Side-chain edits in an antibody Fv against an ABM domain-containing protein

The starting design was an antibody Fv that sat against an ABM domain-containing protein, using loops from both its heavy chain (HC) and its light chain (LC). The structures were computed, not measured, so every effect on binding should be read as a prediction.

Target sequence: MTTGTTTTVELTRFKVPADRADELLQARPAMIADFRADREGFLDAQLIRVDDETWLDVVWWRSSEDFAASREKGANLPGIKAFFAPIAELVSAEEGVTSDHIPGREISPPPVR

Starting design: VH: QVQLQESGPGLVKPSETLSLTCTVSGFSDNVLNWHWVRQAPGKGLEWLGVINPFRVDFYNTPFTSRLTISVDTSKNQFSLKLSSVTAADTAVYYCARVLPGGEVHWGQGTLVTVSS VL: EIVLTQSPDFQSVTPKEKVTITCRASQSVGNYFHWYQQKPDQSPKLLIKHATTLDSGIPSRFSGSGSGTDFTLTINSLEAEDAATYYCQQSYFPPLTFGQGTKLEIK

Computed backbone of the complex, before any changes:
Amino acid sequence: MTTGTTTTVELTRFKVPADRADELLQARPAMIADFRADREGFLDAQLIRVDDETWLDVVWWRSSEDFAASREKGANLPGIKAFFAPIAELVSAEEGVTSDHIPGREISPPPVR
Amino acid sequence: QVQLQESGPGLVKPSETLSLTCTVSGFSDNVLNWHWVRQAPGKGLEWLGVINPFRVDFYNTPFTSRLTISVDTSKNQFSLKLSSVTAADTAVYYCARVLPGGEVHWGQGTLVTVSS
Amino acid sequence: EIVLTQSPDFQSVTPKEKVTITCRASQSVGNYFHWYQQKPDQSPKLLIKHATTLDSGIPSRFSGSGSGTDFTLTINSLEAEDAATYYCQQSYFPPLTFGQGTKLEIK
């Protein structure tokens, strides 16, 4: 039923106090390792710092069902929970579906959106 | 219109488990966090814990060994279980939700009395 | 744990006067700091978020100021409906904590 090369995209915007930004960044590798090991359908992730305290985490999933299954597992591994610890406030949590994919040059990851 | 309602037994015996459910009625969208807060009679507000859409939970320190918060998004419900209760756990229990834009919706609260 | 200490615990005030309630945090919370109002037999109601921003629908006689460790809630012209208990709350670091409350009564 599904056609084309669409993926599910998780967009999470949140606030981290500026003096805890290093804690967030230091926790990221373990969180990603837990996702790679435990989350079927996890494709890719990019953490973006929008300003001193505002961050956007973009995560690509094979399907909406794989993303939903990840949410149901929650903080079942310590790297995942440690990444959330410095987050003082969630601003938004959205799910989207990619409409296209236009490969960029291999220099740096493109901006999300 | 979104409305939150706590439900569960109003009377719980000491050493048993207090179990509450918060049911969201009406249209529900884009919830950022689910919280439980309690208030002993004549006392101040006490934060118990939070869970987010990613099922990451944080509990207040005195409760880490006996409190569980969970969410069932298919039923628009979230719940609290507090084990090994004593009279000190007698309180009005509130559920609350945080929405985009910082909007906070509270339930009306339910009194739970712990007594023999 | 971040302790929030409010002053005063209780205040009896005359309508139309200015009321000031203070809250001190045991360590800096930046602006991850909020004020709630609770009337008898009611749920808490968010008044001010992030130290200074009025929540939607809150009358302009309410204002908040401060950052870091010292915060103030001001009611510039008290109305009878403002009789309530007021709580400060921080969201900087778990566990989230409330101040002990300040009860305002009308003379």

Residues are numbered sequentially along each chain, not by an antibody scheme, and those without an HC or LC label belong to the target. HC CDR2 lay against a largely helical face. There HC Phe54 nestled among Glu10, Thr12, Phe67, Arg71 and Phe84, while HC Val56 and HC Phe58 also met Phe84. Salt bridges joined HC Arg55 to Glu72 and HC Asp57 to Lys81, and HC Leu32 rested on the strand from Leu90 to Ser92.

The light chain covered a more polar patch. LC Tyr32 and LC Tyr92 both leaned on Pro17 and formed hydrogen bonds to Glu53 and Asp19, respectively, while LC His50 bonded to Glu89. Each candidate was built from and compared with the baseline, meaning the best design up to that point.

The first candidate combined HC N30Y, LC H50Y and LC Y92T, and was predicted to diminish binding greatly. HC Asn30 had held no steady contact, but the light-chain edits replaced the hydrogen-bond partners of Glu89 and Asp19. Threonine is also much too short to fill the space of a tyrosine ring. The candidate could not be placed reliably on the target, so its contacts were unknown, and no single edit could be blamed.

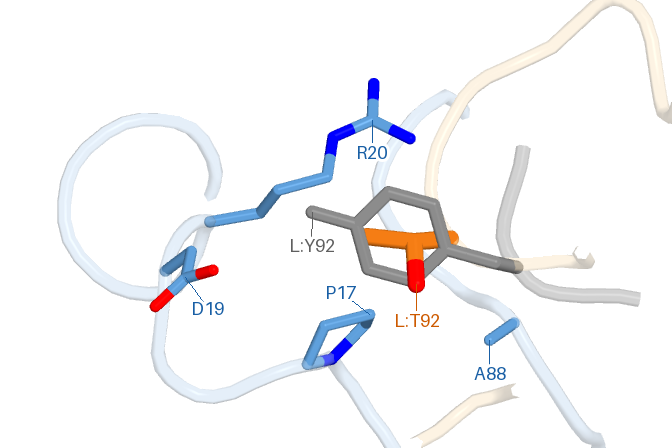
LC Y92T is shown near Pro17, Asp19 and Arg20, with the old side chain gray, the new one orange and target residues blue. The close-ups each come from a single predicted structure, whose polar contacts are dashed; only those that persist from model to model count as bonds in the text.

Together, HC F54L, HC F58E and LC Y32I were expected to hurt badly. All three removed aromatic rings from the interface, and one put a negative charge where HC Phe58 had covered Lys81, Phe84 and Ala85. Lost packing was a plausible cause, although the model gave no trustworthy arrangement in which to check it.

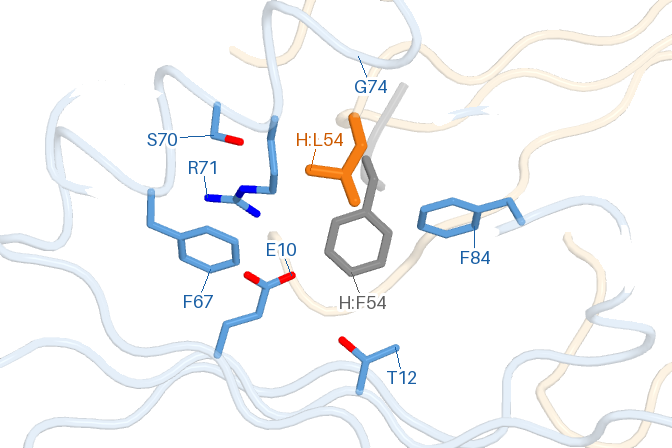
HC F54L, laid onto the baseline's pose, is shown among Thr12, Phe67, Arg71 and Phe84.

LC F33L alone was predicted to diminish binding. Neither side chain made steady contact with the target, so contacts did not explain the result. The phenylalanine may have supported the loop that presented its neighbor, LC Tyr32.

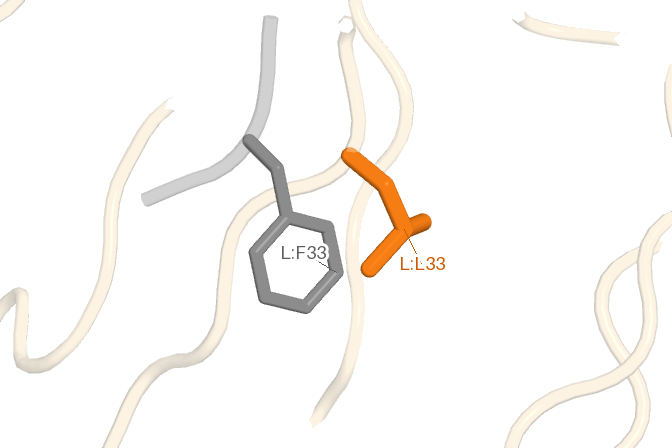
LC F33L is shown with no target residue close enough to draw.

With LC Y32L, predicted binding fell sharply. The tyrosine had lain against Lys15, Pro17 and Ala88 while hydrogen bonding to Glu53, and with leucine the complex could no longer be modeled with confidence. Leucine is hydrophobic but has neither a flat ring nor a hydroxyl, which suggested that this site needed more than nonpolar bulk.

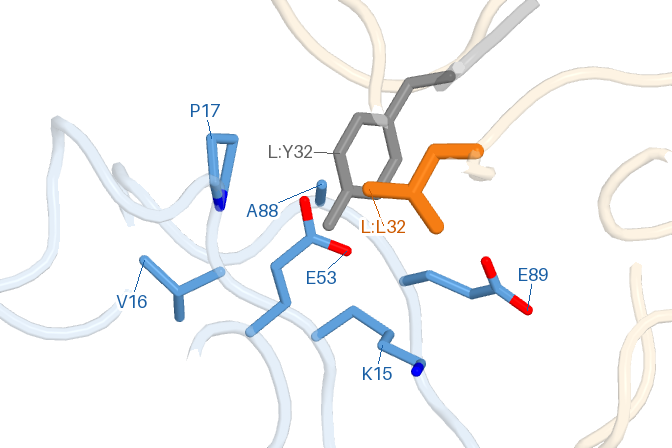
LC Y32L is shown beside Lys15, Pro17, Glu53 and Ala88.

HC P100E, in CDR3, was predicted to boost binding. Proline had only grazed Val91, whereas glutamate settled against Ser92 on the same strand. No salt bridge appeared, so the gain may have come from longer reach or a less constrained backbone more than from charge. This candidate became the baseline.

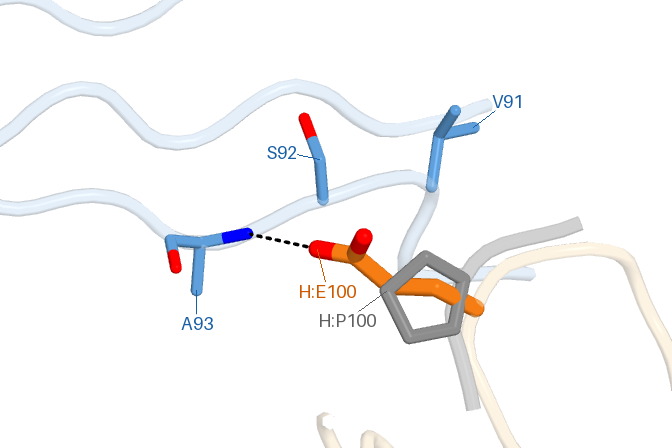
HC P100E is shown alongside Val91, Ser92 and Ala93.

The CDR1 edit HC N33S was expected to help. Neither asparagine nor serine touched the target steadily, and HC Asn52 even lost its contact with Leu90, so the contacts left the gain unexplained. A smaller side chain may have fitted better within the antibody itself. The edit was carried forward with HC P100E.

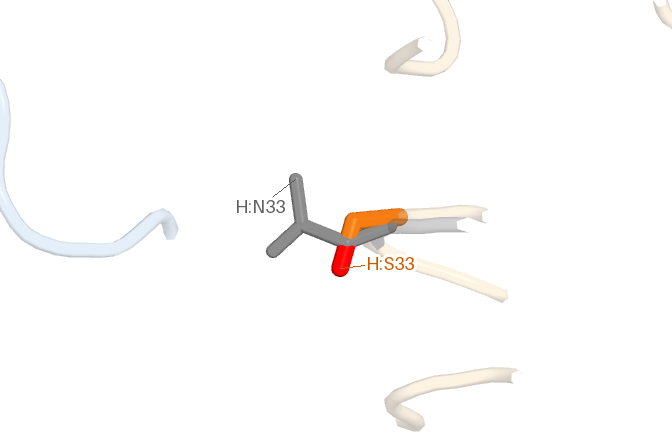
HC N33S is shown with no target residue within drawing distance.

A candidate carrying HC R55G, LC F33L and LC Y92A was predicted to diminish binding severely. In this baseline HC Arg55 only brushed Arg71, Gly74 and Ala75, and glycine did the same, though it may have loosened the loop. Alanine gave up the hydrogen bond from LC Tyr92 to Asp19 and most of the packing against Pro17 and Arg20. A contact gained between HC Phe54 and Glu10 did not compensate. LC F33L had already been unfavorable alone, so the loss may have had several sources.

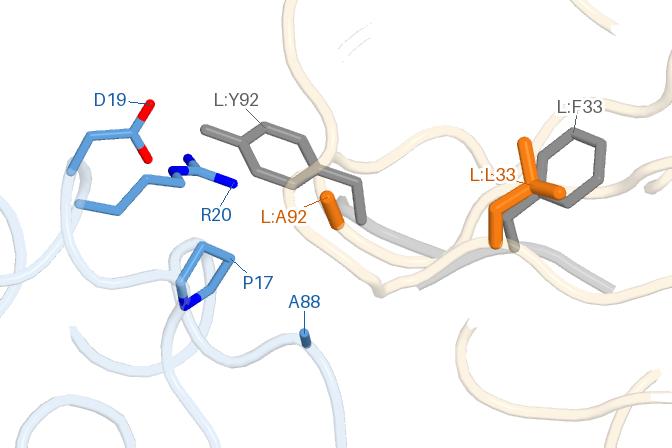
LC Y92A and LC F33L are shown with Pro17, Asp19, Arg20 and Ala88.

The combination of HC P53V, LC S91L and LC Y92D left predicted binding about level. Aspartate at LC 92 lost the bond to Asp19 and merely skimmed Pro17 and Arg20. On the other hand, LC Leu91 reached Glu89, HC Asn52 returned to Leu90, and HC Glu100 gained a hydrogen bond to the Ala93 backbone. HC Val53, like the proline, made only light contact. Gains and losses may have canceled, and the baseline was kept.

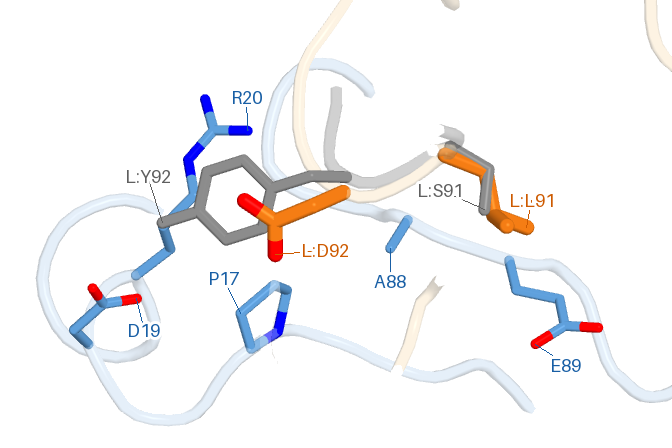
LC Y92D and LC S91L are shown near Pro17, Asp19, Arg20 and Glu89.

HC R55K, LC Y32F and LC Y92M were jointly expected to hurt. The lysine formed a salt bridge with Glu72, but both tyrosine hydrogen bonds disappeared. LC Phe32 preserved the ring's packing without bonding to Glu53, and LC Met92 kept only the contact with Pro17. The light-chain losses probably outweighed the new charge pair, although their separate costs could not be assigned.

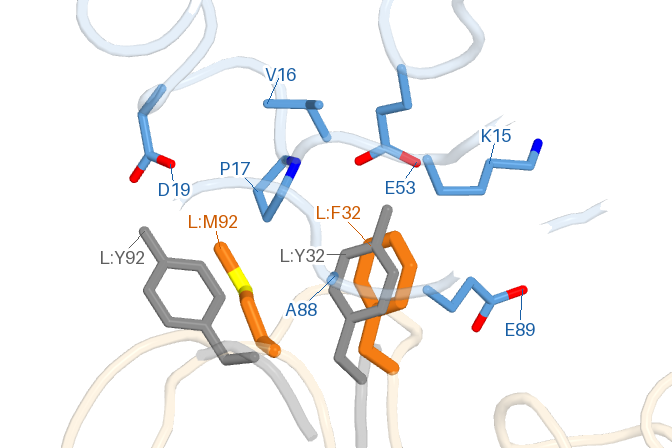
LC Y32F and LC Y92M are shown with Lys15, Pro17, Asp19 and Glu53.

Little change in binding was predicted for HC V56I with LC Y92F and LC F93D. Isoleucine added Gly74 to the valine's contacts with Ala75 and Phe84. LC Phe92 stayed against Pro17 and Arg20 but lost the bond to Asp19, while LC Asp93 formed a salt bridge with Arg20. The hydroxyl at LC 92 thus seemed dispensable, at least alongside these added contacts. None of the edits was retained.

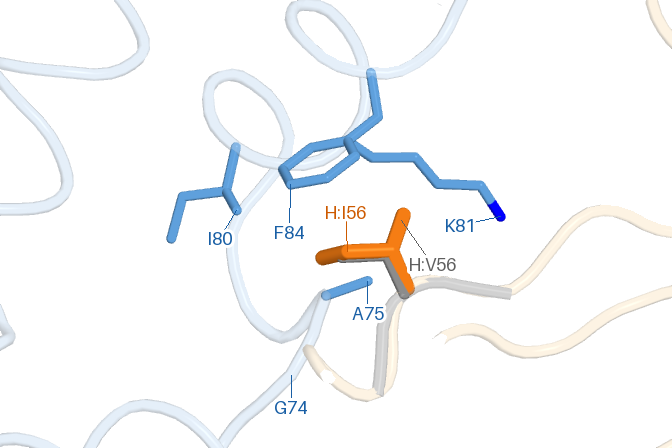
HC V56I is shown beside Gly74, Ala75, Lys81 and Phe84.

The next candidate joined HC P53V, HC R55N and LC F93L, and was predicted to boost binding. Glancing contacts in HC CDR2 gave way to a backbone hydrogen bond between HC Val53 and Arg71 and a bond from HC Asn55 to the Glu72 backbone. Elsewhere, HC Asn52 regained Leu90, HC Val56 reached Gly74, and HC Glu100 bonded to the Ala93 backbone. LC Leu93 touched Arg20 less than phenylalanine had.

Replacing a rigid proline and a long arginine may have let the loop sit more snugly on the helix, but the credit belonged to the set as a whole. All three edits entered the baseline.

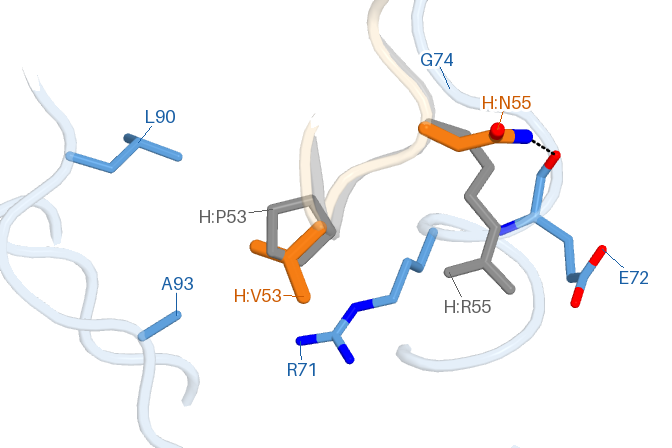
HC R55N and HC P53V are shown with Arg71, Glu72, Gly74 and Leu90.

LC S91R was expected to make little difference. Like serine, arginine scarcely reached Ala88, and its charge found no partner on the target. HC Phe54 picked up Arg71 while HC Val56 lost Gly74, and the baseline stood.

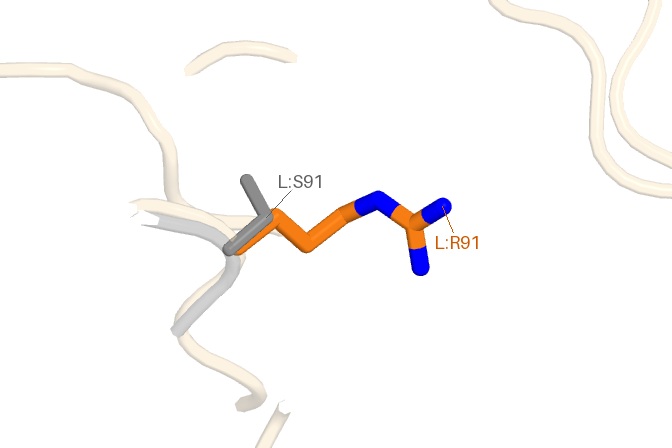
LC S91R is shown without target residues, none being near enough to draw.

A large drop in binding was predicted for the adjacent edits HC N55Y, HC V56Y and HC D57Q. Both tyrosines found surfaces to lie against, Arg71 for the first and Ala75, Lys81 and Phe84 for the second, but the bond to the Glu72 backbone was gone. Glutamine kept neither the salt bridge nor the backbone hydrogen bond that HC Asp57 had made with Lys81. HC Phe58 also lost Lys81 and Ala85, and HC Phe54 lost Ala93. Added bulk and a missing charge may together have unseated the loop.

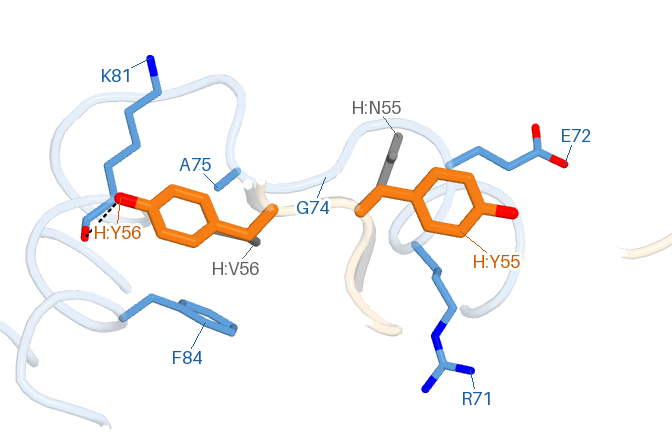
HC V56Y and HC N55Y are shown among Arg71, Glu72, Ala75, Lys81 and Phe84.

LC Y32V was expected to hurt. The short, branched side chain met only Glu89, giving up the tyrosine's broad packing and its bond to Glu53. LC His34 and LC Ser91 formed new hydrogen bonds to Glu89, and LC Leu93 closed on Arg20, but these adjustments apparently could not replace the tyrosine.

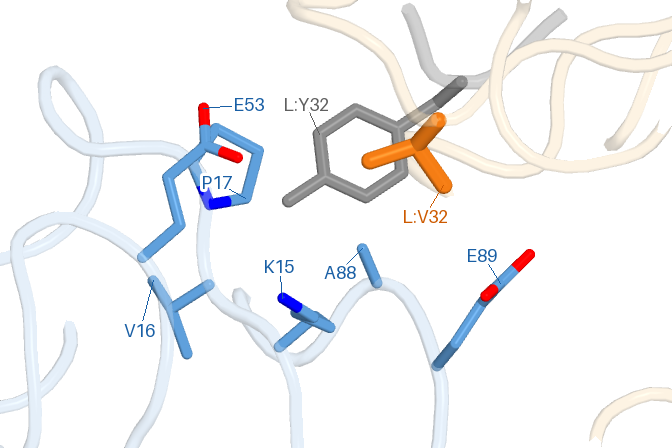
LC Y32V is shown near Lys15, Pro17, Glu53 and Glu89.

The edit HC L32D was predicted to diminish binding. Leucine had covered Leu90, Val91 and Ser92, whereas aspartate made no lasting contact, as might be expected of a charged group facing a largely nonpolar stretch. HC Asn30 and HC Val31 gained contacts along that strand, but HC Glu100 lost its hold on Ser92 and Ala93.

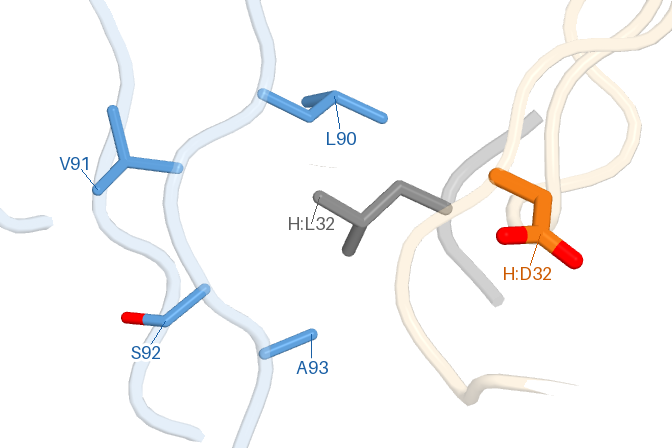
HC L32D is shown alongside Leu90, Val91, Ser92 and Ala93.

Introducing LC Y32R was expected to hurt. Arginine stayed against Lys15 and formed salt bridges with Glu53 and Glu89, yet it lost the packing against Pro17 and Ala88. Exposed salt bridges compete with water and often contribute little, so the tyrosine's fit probably mattered more here than complementary charge.

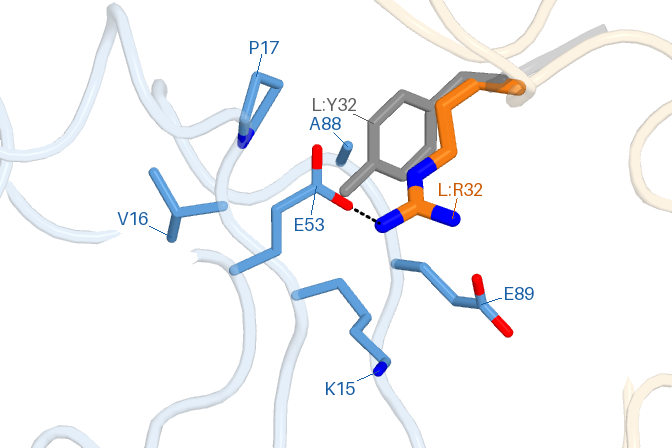
LC Y32R is shown with Lys15, Pro17, Glu53, Ala88 and Glu89.

HC F54Y left expected binding essentially unchanged. The ring remained among Thr12, Phe67 and Phe84, added a hydrogen bond to Thr12, and traded contact with Leu90 for Glu10 and Arg71. The new bond may only have repaid the cost of taking the hydroxyl out of water. Phenylalanine stayed in the baseline.

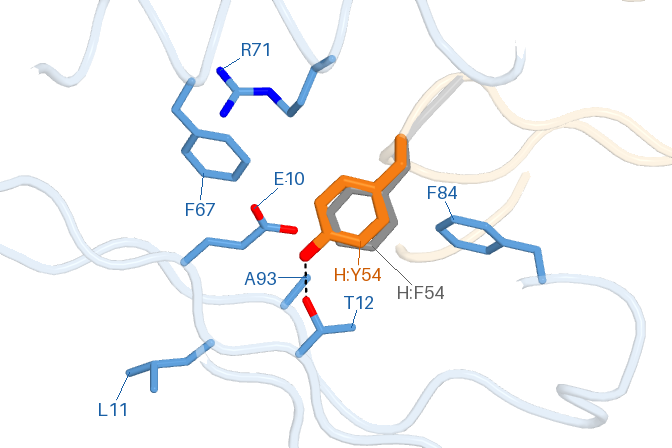
HC F54Y is shown among Glu10, Thr12, Phe67, Arg71 and Phe84.

On its own, LC S91L was predicted neither to help nor to hurt appreciably. Leucine only grazed Ala88, as serine had, and the Glu89 contact seen in the earlier combination did not recur. Taken with the arginine result, this suggested a tolerant position at the margin of the interface. The serine was kept.

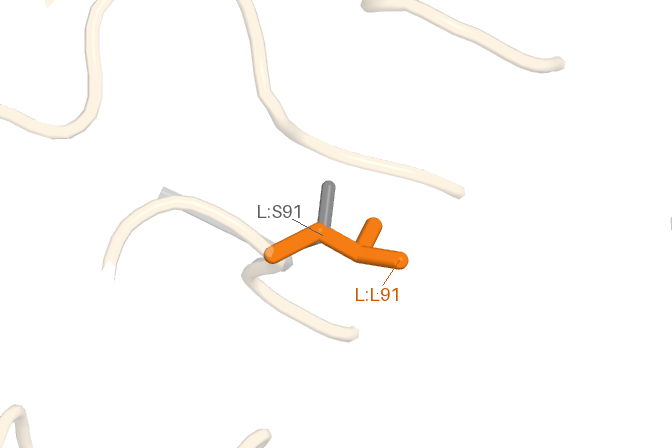
LC S91L is shown with no target residue in drawing range.

The best design of the series was therefore the baseline carrying HC N33S, HC P53V, HC R55N, HC P100E and LC F93L. It was predicted to bind far better than the starting design, and its interface was modeled with confidence.

Final design: VH: QVQLQESGPGLVKPSETLSLTCTVSGFSDNVLSWHWVRQAPGKGLEWLGVINVFNVDFYNTPFTSRLTISVDTSKNQFSLKLSSVTAADTAVYYCARVLEGGEVHWGQGTLVTVSS VL: EIVLTQSPDFQSVTPKEKVTITCRASQSVGNYFHWYQQKPDQSPKLLIKHATTLDSGIPSRFSGSGSGTDFTLTINSLEAEDAATYYCQQSYLPPLTFGQGTKLEIK

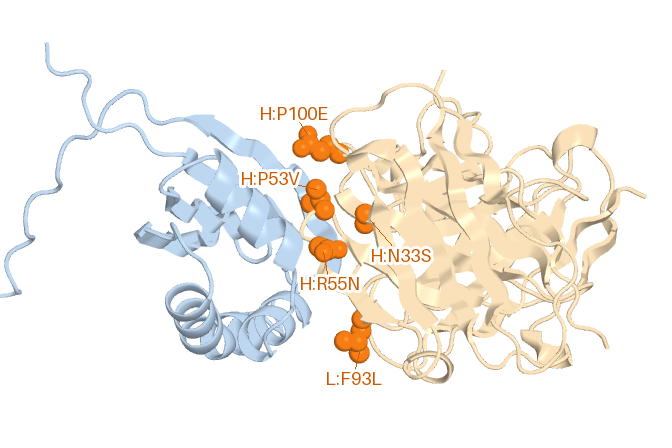
The whole final complex is shown with the target pale blue, the binder pale orange and the side chains that differ from the start as orange spheres.

On this target's helical face, the predictions favored an aromatic ring at HC 54, either phenylalanine or tyrosine, with a compact hydrophobic residue at HC 56 and phenylalanine at HC 58 gathered around Phe84. They also favored aspartate at HC 57 opposite Lys81, and valine and asparagine at HC 53 and 55, although all of these positions except HC 54 were varied only in combinations. Along the strand from Leu90 to Ala93, the preferred residues were a nonpolar leucine at HC 32 and glutamate in place of proline at HC 100.

On the polar patch, the clearest preference was for tyrosine at LC 32, whose ring and hydroxyl both found partners. LC 92 was well served by an aromatic ring but seemed more forgiving, and LC 91 accepted very different side chains. Away from direct contact, the predictions favored serine at HC 33 and phenylalanine at LC 33. They argued against aliphatic or positively charged replacements for LC Tyr32, an acid at HC 32, and crowding HC CDR2 with large rings while removing its charge pair with Lys81.